# Minibinder design against a Caulobacteraceae DUF2147 domain-containing protein

The site on this DUF2147 domain-containing protein from Caulobacteraceae poses a mixed chemical problem. Its strands and loops present aromatic rings and a methionine alongside glutamines, charged side chains and exposed backbone. A binder has to fit the nonpolar surface while leaving the polar groups either paired or open to water.

Target sequence: MKTAALTLAALLMLGYAAQAQTDPVAGTWKLKGKVQTFGFTLTCRFTRSGDTLGGTCFDGGTNKAHPLKSGRVTGDKVVWTYGSDFMGQKFDVTYSGVVKGGAISGEVDAAGRKGSFSGAR

Starting minibinder, 70 residues: SEEEIDETVEFFEPFLKKLVKKKGLKEELVEELKKVVRKGVKSFISKGGNTLQDLANLLEEEVMEVVKQQ

Predicted starting complex, target first:
Amino acid sequence: MKTAALTLAALLMLGYAAQAQTDPVAGTWKLKGKVQTFGFTLTCRFTRSGDTLGGTCFDGGTNKAHPLKSGRVTGDKVVWTYGSDFMGQKFDVTYSGVVKGGAISGEVDAAGRKGSFSGAR
Amino acid sequence: SEEEIDETVEFFEPFLKKLVKKKGLKEELVEELKKVVRKGVKSFISKGGNTLQDLANLLEEEVMEVVKQQ
Repeated sequence: MKTAALTLAALLMLGYAAQAQTDPVAGTWKLKGKVQTFGFTLTCRFTRSGDTLGGTCFDGGTNKAHPLKSGRVTGDKVVWTYGSDFMGQKFDVTYSGVVKGGAISGEVDAAGRKGSFSGAR
Repeated sequence: SEEEIDETVEFFEPFLKKLVKKKGLKEELVEELKKVVRKGVKSFISKGGNTLQDLANLLEEEVMEVVKQQ
């Protein structure tokens, strides 16, 4: 009797976890982009809480971690910002993209210079 | 191409200006640093380099070496 009740509760908890894992934005995204003629790659591990997007992006090659400073999901649109640095100068990098299924594409803005990106989960 | 190299130097120029200002160095040094950046970009491309991170790392090392000697 107690075992049957715990089994039912466990099944309900697994069901909620399964639905959370089907979130269209949360998860690990492999991204590639370009600024002028130079490419870059990035892996972002996104978490979602309501309309807030969190997580960490990792540079391709070096795997340097960039925790998100902010992120937002509005419908199929996602925007996130993390900090970077160059020559001892800190600046923000902002990505604005549209998610369609397991794909994303959009623009990147690094210190006022624009580029493009695309990716998949 | 020279146009591609010029555009790349322009991409880095604001960082060079801020660096010189932050270090309290003479503004004239910016033009010297742009020449360092231009040479580095030409060399990187000639060796088949095409990633922004590798270029940025190379240029930072070369620029900071010049700044260190000021």

All structures and binding outcomes here are predictions, with no experimental measurements behind them.

In the starting model, binder residues Thr8, Phe44, Ile45, Leu52 and Leu55, drawn from three helices, gather around target Phe38. Helices 1 and 3 also meet target Phe86 and Met87, and helix 1 reaches target Gln89, Phe91 and Arg113. Each mutant is made from the working design, the best binder so far, and mutations always refer to the binder.

Mutant 1. With the starting design as the baseline, Thr51Ser/Glu60Val keeps predicted affinity about the same. Binder loop residue 51 only grazes the target in either form. In helix 3, valine keeps the glutamate's contact with target Phe86 but gives up its packing on target Met87 and its hydrogen bond to that residue's backbone. The bond from binder Glu7 to target Gln36 also goes. These contacts appear dispensable or compensated, and the starting design is retained.

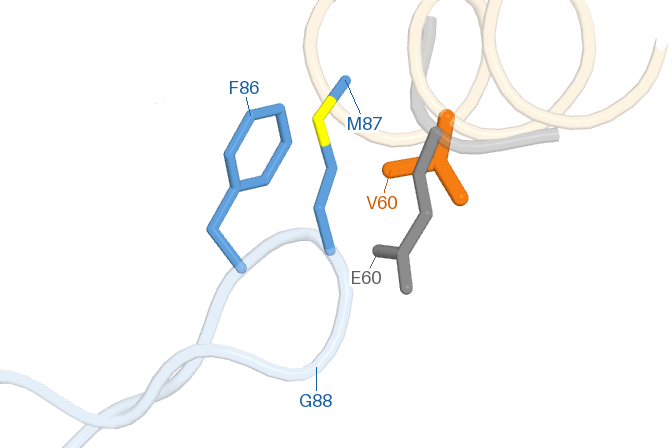
Glu60Val beside target Phe86, Met87 and Gly88, with the old side chain gray, the new one orange and target residues blue. In every panel, a dashed line is a polar contact in that particular model; a bond that most other predictions lack is treated as absent in the text.

Mutant 2. Phe15Ser makes for a worse predicted binder and is dropped. The helix 1 phenylalanine lies against target Phe86, Gln89 and Phe91, and its backbone hydrogen-bonds to Gln89. Serine keeps only the Phe86 contact, while binder Leu52 and Glu60 lose touch with target Val35 and Phe86, respectively. A small polar group probably leaves this aromatic patch poorly covered.

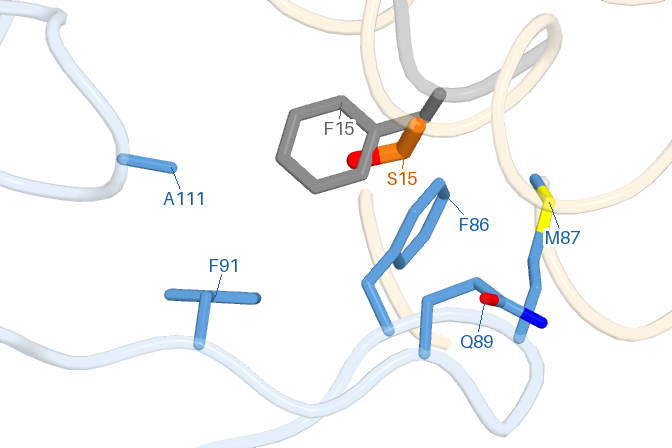
Phe15Ser with target Phe86, Gln89 and Phe91.

Mutant 3. For Gln53Leu/Leu55Glu, predicted affinity falls relative to the working design, which is kept. Both positions are in helix 3, where Gln53 brushes target Asp59 and Leu55 rests on target Phe38. The mutant cannot be placed reliably on the target, so its contacts are unknown. Burying a carboxylate beside Phe38 is a plausible cost, but the two mutations are not separated.

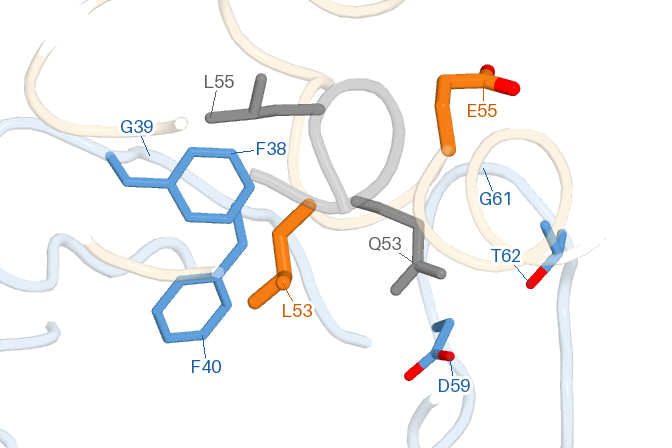
Gln53Leu/Leu55Glu with target Phe38, Phe40 and Asp59.

Mutant 4. Modelling places Asn50Asp level with the working design, and it is not adopted. This loop residue bonds to target Gly39 backbone to backbone, which aspartate can do as well as asparagine. A new contact between binder Pro14 and target Arg113 brings no evident benefit.

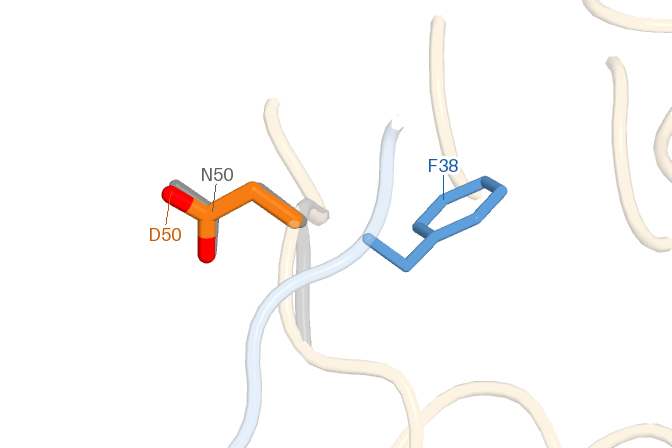
Asn50Asp near target Phe38.

Mutant 5. Compared with the working design, Phe15Ile lowers predicted affinity and is discarded. Isoleucine still meets target Phe86 and Gln89 but loses Phe91 and the backbone hydrogen bond to Gln89. Added contact between binder Leu19 and target Met87 does not make up the difference. Hydrophobicity alone seems insufficient at position 15.

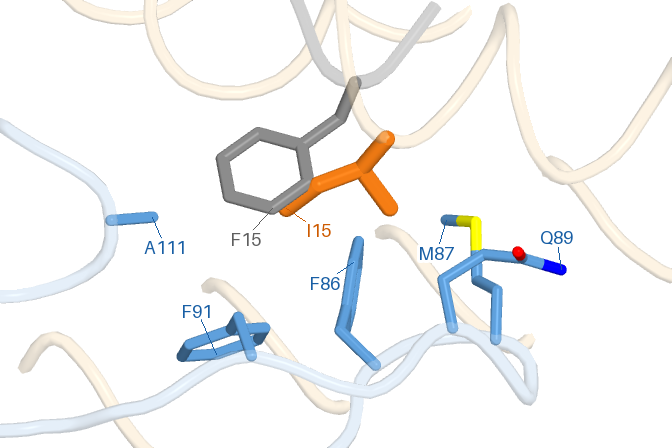
Phe15Ile among target Phe86, Gln89 and Phe91.

Mutant 6. Lys18Asn/Thr51Asp makes for a better predicted binder and becomes the working design. In helix 1, Lys18 hardly reaches target Gln89, whereas asparagine sits against it and forms a hydrogen bond, a natural pairing for amides. Loop residue 51 remains at the fringe, near target Gly39, and binder Glu7 loses its backbone bond to target Gln36. The Gln89 interaction is a possible source of the gain, but neither mutation is tested alone.

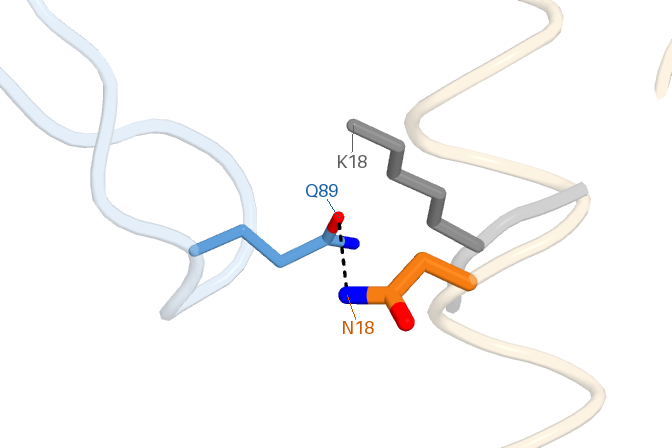
Lys18Asn beside target Gln89.

Mutant 7. For Phe15Leu, computed affinity falls relative to the new working design, so phenylalanine stays. Leucine holds on to target Phe86 and Gln89 but loses the backbone bond to Gln89, along with Phe91 and Ala111, which the ring touches in this design. As with isoleucine, an aliphatic side chain apparently lacks the reach and flat face needed here.

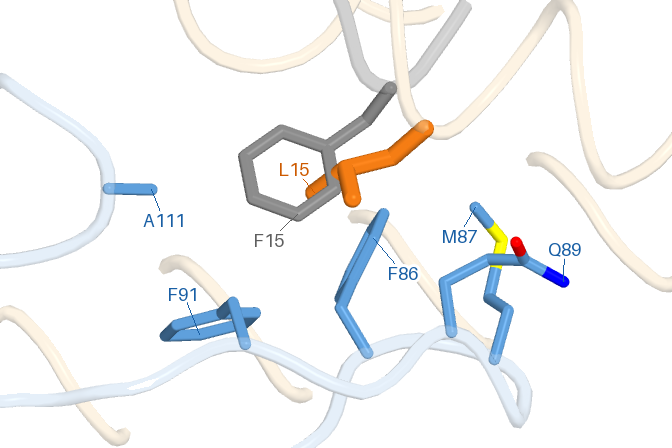
Phe15Leu with target Phe86, Gln89, Phe91 and Ala111.

Mutant 8. The prediction puts Glu4Leu/Glu60Val on a par with the working design, which stands. Near the start of helix 1, Leu4 still lies against target Thr37 but lacks the backbone bond to target Gln36. Val60 again keeps target Phe86 and releases Met87. Neither glutamate looks essential, although opposing effects could cancel.

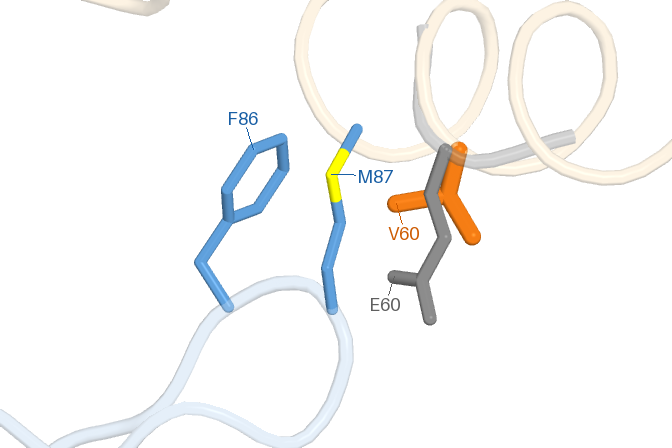
Glu60Val next to target Phe86 and Met87.

Mutant 9. Glu4Thr keeps predicted affinity at the working design's baseline and is not carried forward. Like leucine, threonine preserves the contact with target Thr37 without the backbone bond to target Gln36. This position seems tolerant of both size and charge.

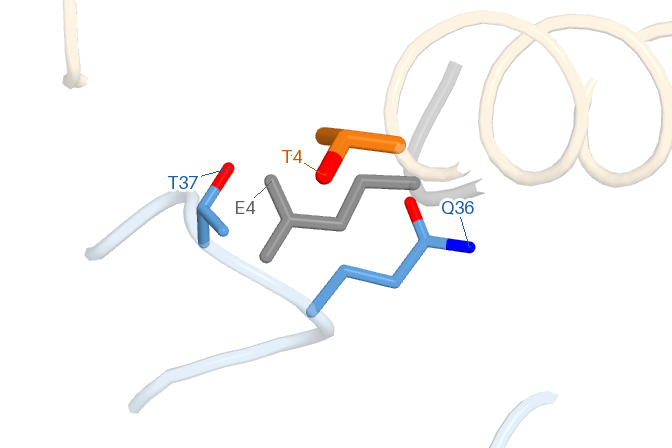
Glu4Thr with target Gln36 and Thr37.

Mutant 10. Asp51Pro makes for a far worse predicted binder and is rejected. Aspartate only skims target Gly39, and proline skims Gly39 and Phe40, but the neighbouring binder residue Asn50 loses its backbone pairing with Gly39. Proline restricts both its own backbone and that of the preceding residue, so it probably bends the loop out of register with the target strand.

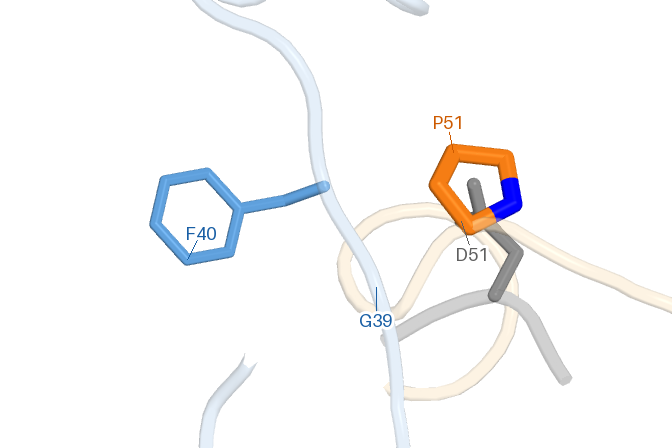
Asp51Pro beside target Gly39 and Phe40.

Mutant 11. For Ala56Met, predicted affinity rises, and the mutation joins the working design. This helix 3 residue contacts target Phe86 before and after, so no new partner explains the gain. The longer, flexible methionine may cover more of the ring than a methyl group can.

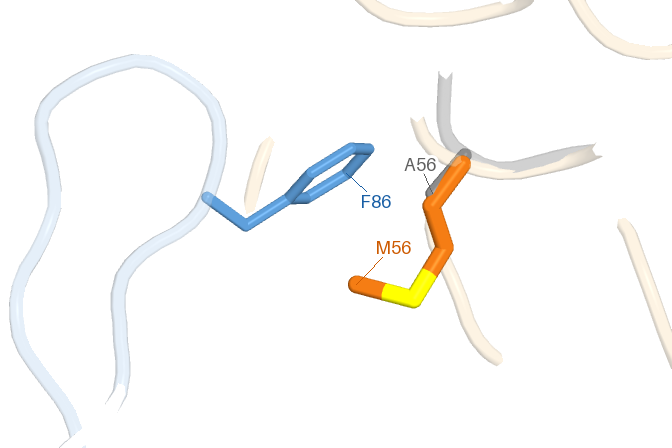
Ala56Met against target Phe86.

Mutant 12. Modelling places Phe11Ala above the working design, and it is carried forward. The helix 1 phenylalanine touches target Val35 and Arg113, while alanine keeps only Arg113. Meanwhile, binder Phe15 picks up target Ala111, a contact that comes and goes between designs. Removing the bulky ring may let the helix settle more comfortably, despite the lost contact.

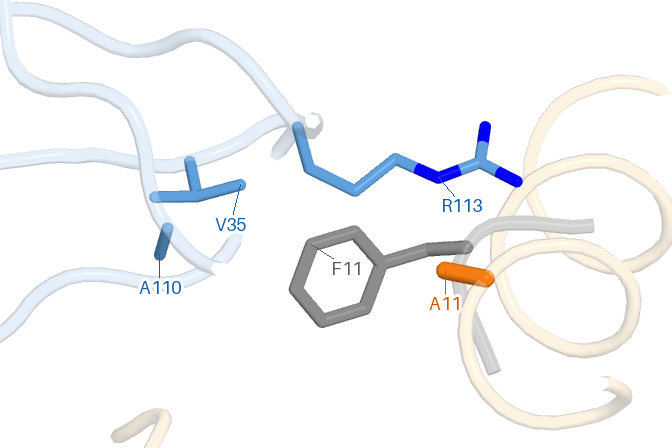
Phe11Ala with target Val35, Ala110 and Arg113.

Mutant 13. With the updated working design as the baseline, Asn50Asp leaves predicted affinity about where it was. The backbone pairing with target Gly39 again survives, consistent with an interaction that is indifferent to an amide or a carboxylate on the side chain. Asparagine stays.

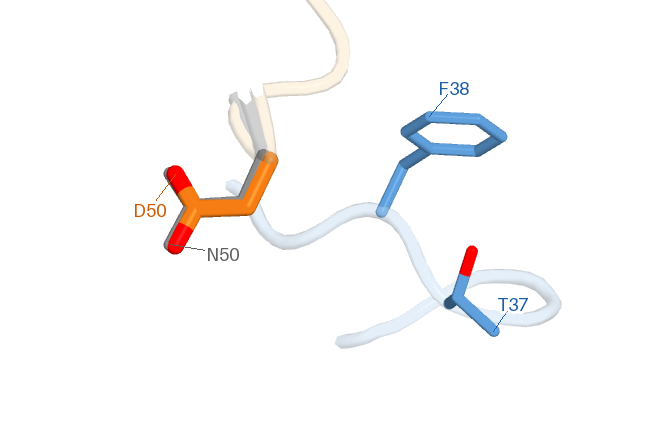
Asn50Asp near target Thr37 and Phe38.

Mutant 14. Glu10Gly makes for an essentially unchanged binder in the prediction and is not adopted. The backbone of Glu10, in helix 1, hydrogen-bonds to target Arg113, whereas glycine has no persistent contact with the target. That bond appears to contribute little.

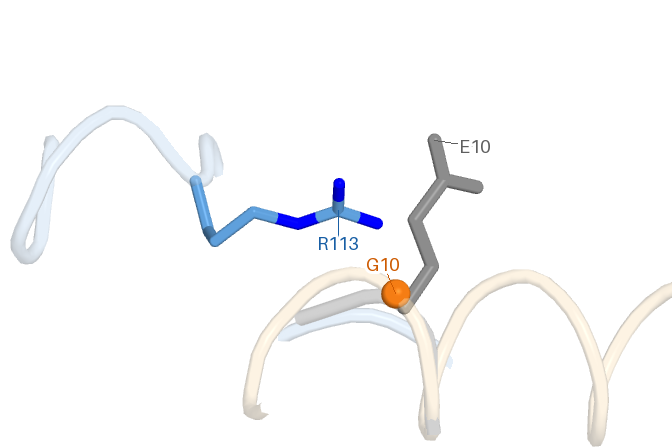
Glu10Gly beside target Arg113.

Mutant 15. For Glu7Leu/Thr8Phe, expected affinity falls, and the working design stands. In helix 1, residue 7 stays marginal to target Gln36. Phe8 keeps the threonine's contact with target Phe38 but replaces its hydrogen bond to Gln36 with packing. Binder Glu4 trades contact with target Thr37 for a backbone bond to Gln36, and binder Glu10 loses its bond to target Arg113. The larger ring may displace the helix, though either mutation could be responsible.

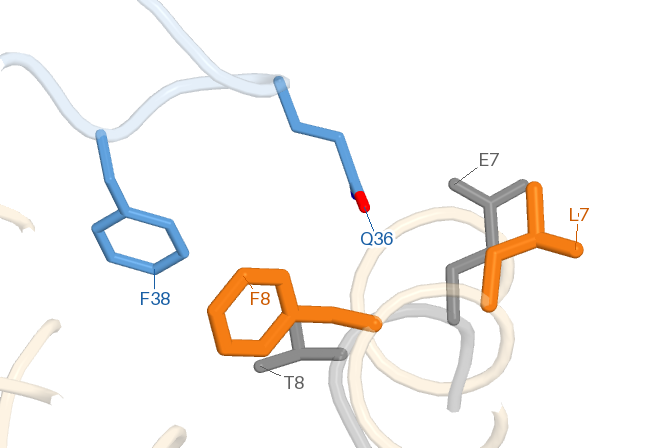
Glu7Leu/Thr8Phe with target Gln36 and Phe38.

Mutant 16. The calculation ranks Met56Phe below the working design, so methionine stays. Both side chains meet target Phe86, and binder Leu19 gains target Met87, so the contacts do not explain the loss. Since methionine outperforms both alanine and phenylalanine, the position may reward length combined with flexibility.

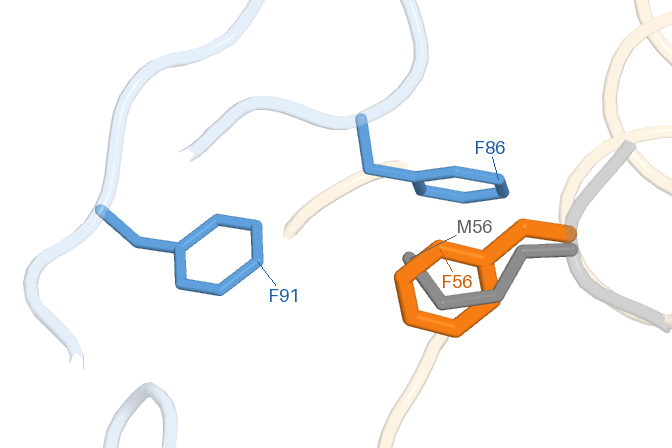
Met56Phe with target Phe86 and Phe91.

Mutant 17. Relative to the working design, Leu16Lys lowers predicted affinity and is dropped. The helix 1 leucine rests against target Met87, while lysine finds no lasting partner. New hydrogen bonds from binder Glu4 to target Thr37 and from binder Glu60 to the Met87 backbone do not compensate. A charged side chain is probably a poor match for the nonpolar methionine.

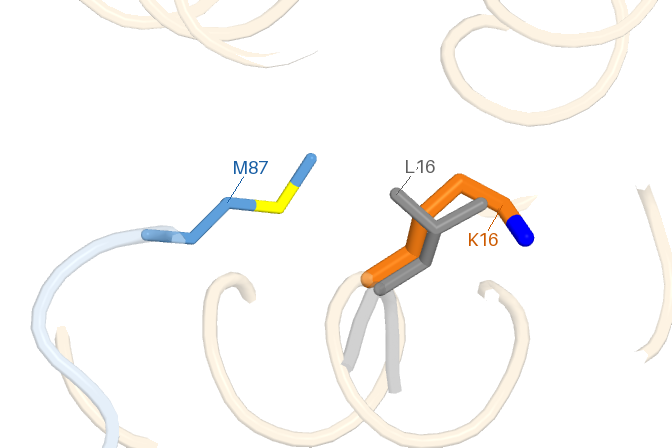
Leu16Lys beside target Met87.

Mutant 18. Asn50Val/Leu59Tyr makes for a far worse predicted binder and is discarded. Val50 keeps the backbone pairing with target Gly39. In helix 3, Leu59 only brushes target Phe86 and Met87, whereas tyrosine packs against Phe86. These contacts do not account for so large a drop. Branched valine might strain the loop, or tyrosine might crowd the helical bundle.

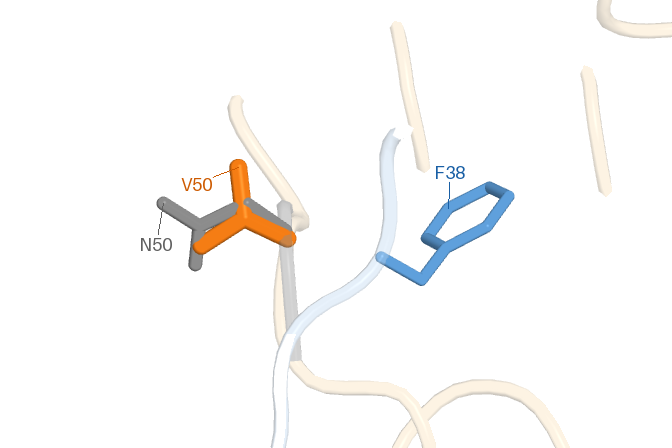
Asn50Val near target Phe38.

Mutant 19. For Phe12Leu/Gln53Arg, predicted affinity stays level, and the working design is kept. Leu12 preserves the helix 1 contact with target Phe86. Where Gln53 only grazes target Asp59, arginine forms a salt bridge with it, lies against it and target Phe40, and hydrogen-bonds to the backbone of target Thr41. Binder Glu4 gains contacts with target Gln36 and Thr37, but binder Thr8 and Glu10 lose their bonds to target Gln36 and Arg113. Gains and losses may cancel, or the new polar contacts may only just repay the cost of shedding water.

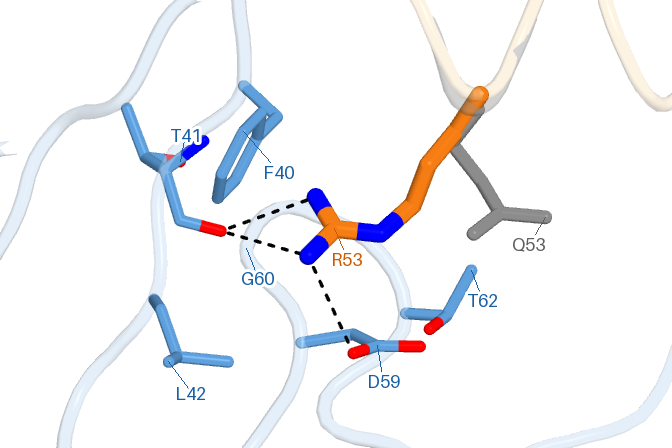
Gln53Arg with target Phe40, Thr41 and Asp59.

## Final design

The best design overall is mutant 12, which carries Phe11Ala/Lys18Asn/Thr51Asp/Ala56Met. It is predicted to bind far better than the starting design, and its interface is modelled with confidence.

Final sequence: SEEEIDETVEAFEPFLKNLVKKKGLKEELVEELKKVVRKGVKSFISKGGNDLQDLMNLLEEEVMEVVKQQ

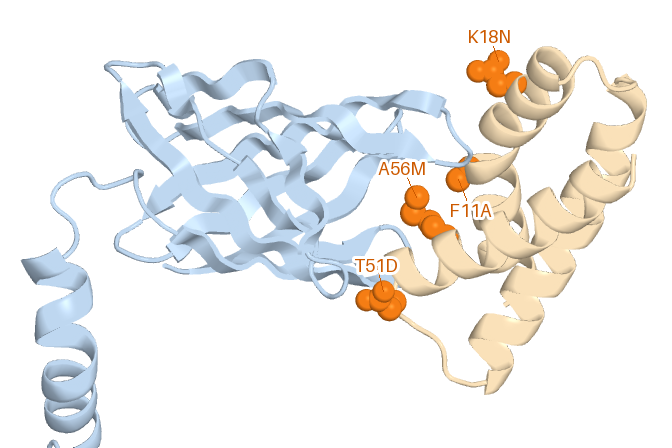
The final complex, with the target pale blue, the binder pale orange and side chains that differ from the start as orange spheres.

## What this target wants from a binder

The predictions favor nonpolar coverage of two patches. Around target Phe86, Met87 and Phe91, they favor an aromatic ring at binder position 15, where serine, isoleucine and leucine all fall short, together with nonpolar Leu16 and flexible Met56. Binder Phe12, Glu60 and Val63 complete this patch. Around target Phe38, the final design keeps binder Thr8, Phe44, Ile45, Leu52 and Leu55, although none is tested by a mutation of its own.

They also favor a small residue at binder position 11 and a backbone shape that lets residues 50 and 52 pair with target Gly39. Binder Asn18, which hydrogen-bonds to target Gln89, is favored in combination with Asp51. Binder positions 4, 10 and 60 tolerate the replacements tried, and position 50 accepts asparagine or aspartate.

The predictions argue against proline at binder position 51, lysine at 16 and phenylalanine at 56. Gln53Leu/Leu55Glu, Glu7Leu/Thr8Phe and especially Asn50Val/Leu59Tyr are disfavored as pairs, which suggests caution about adding charge or rigid bulk beside either nonpolar patch.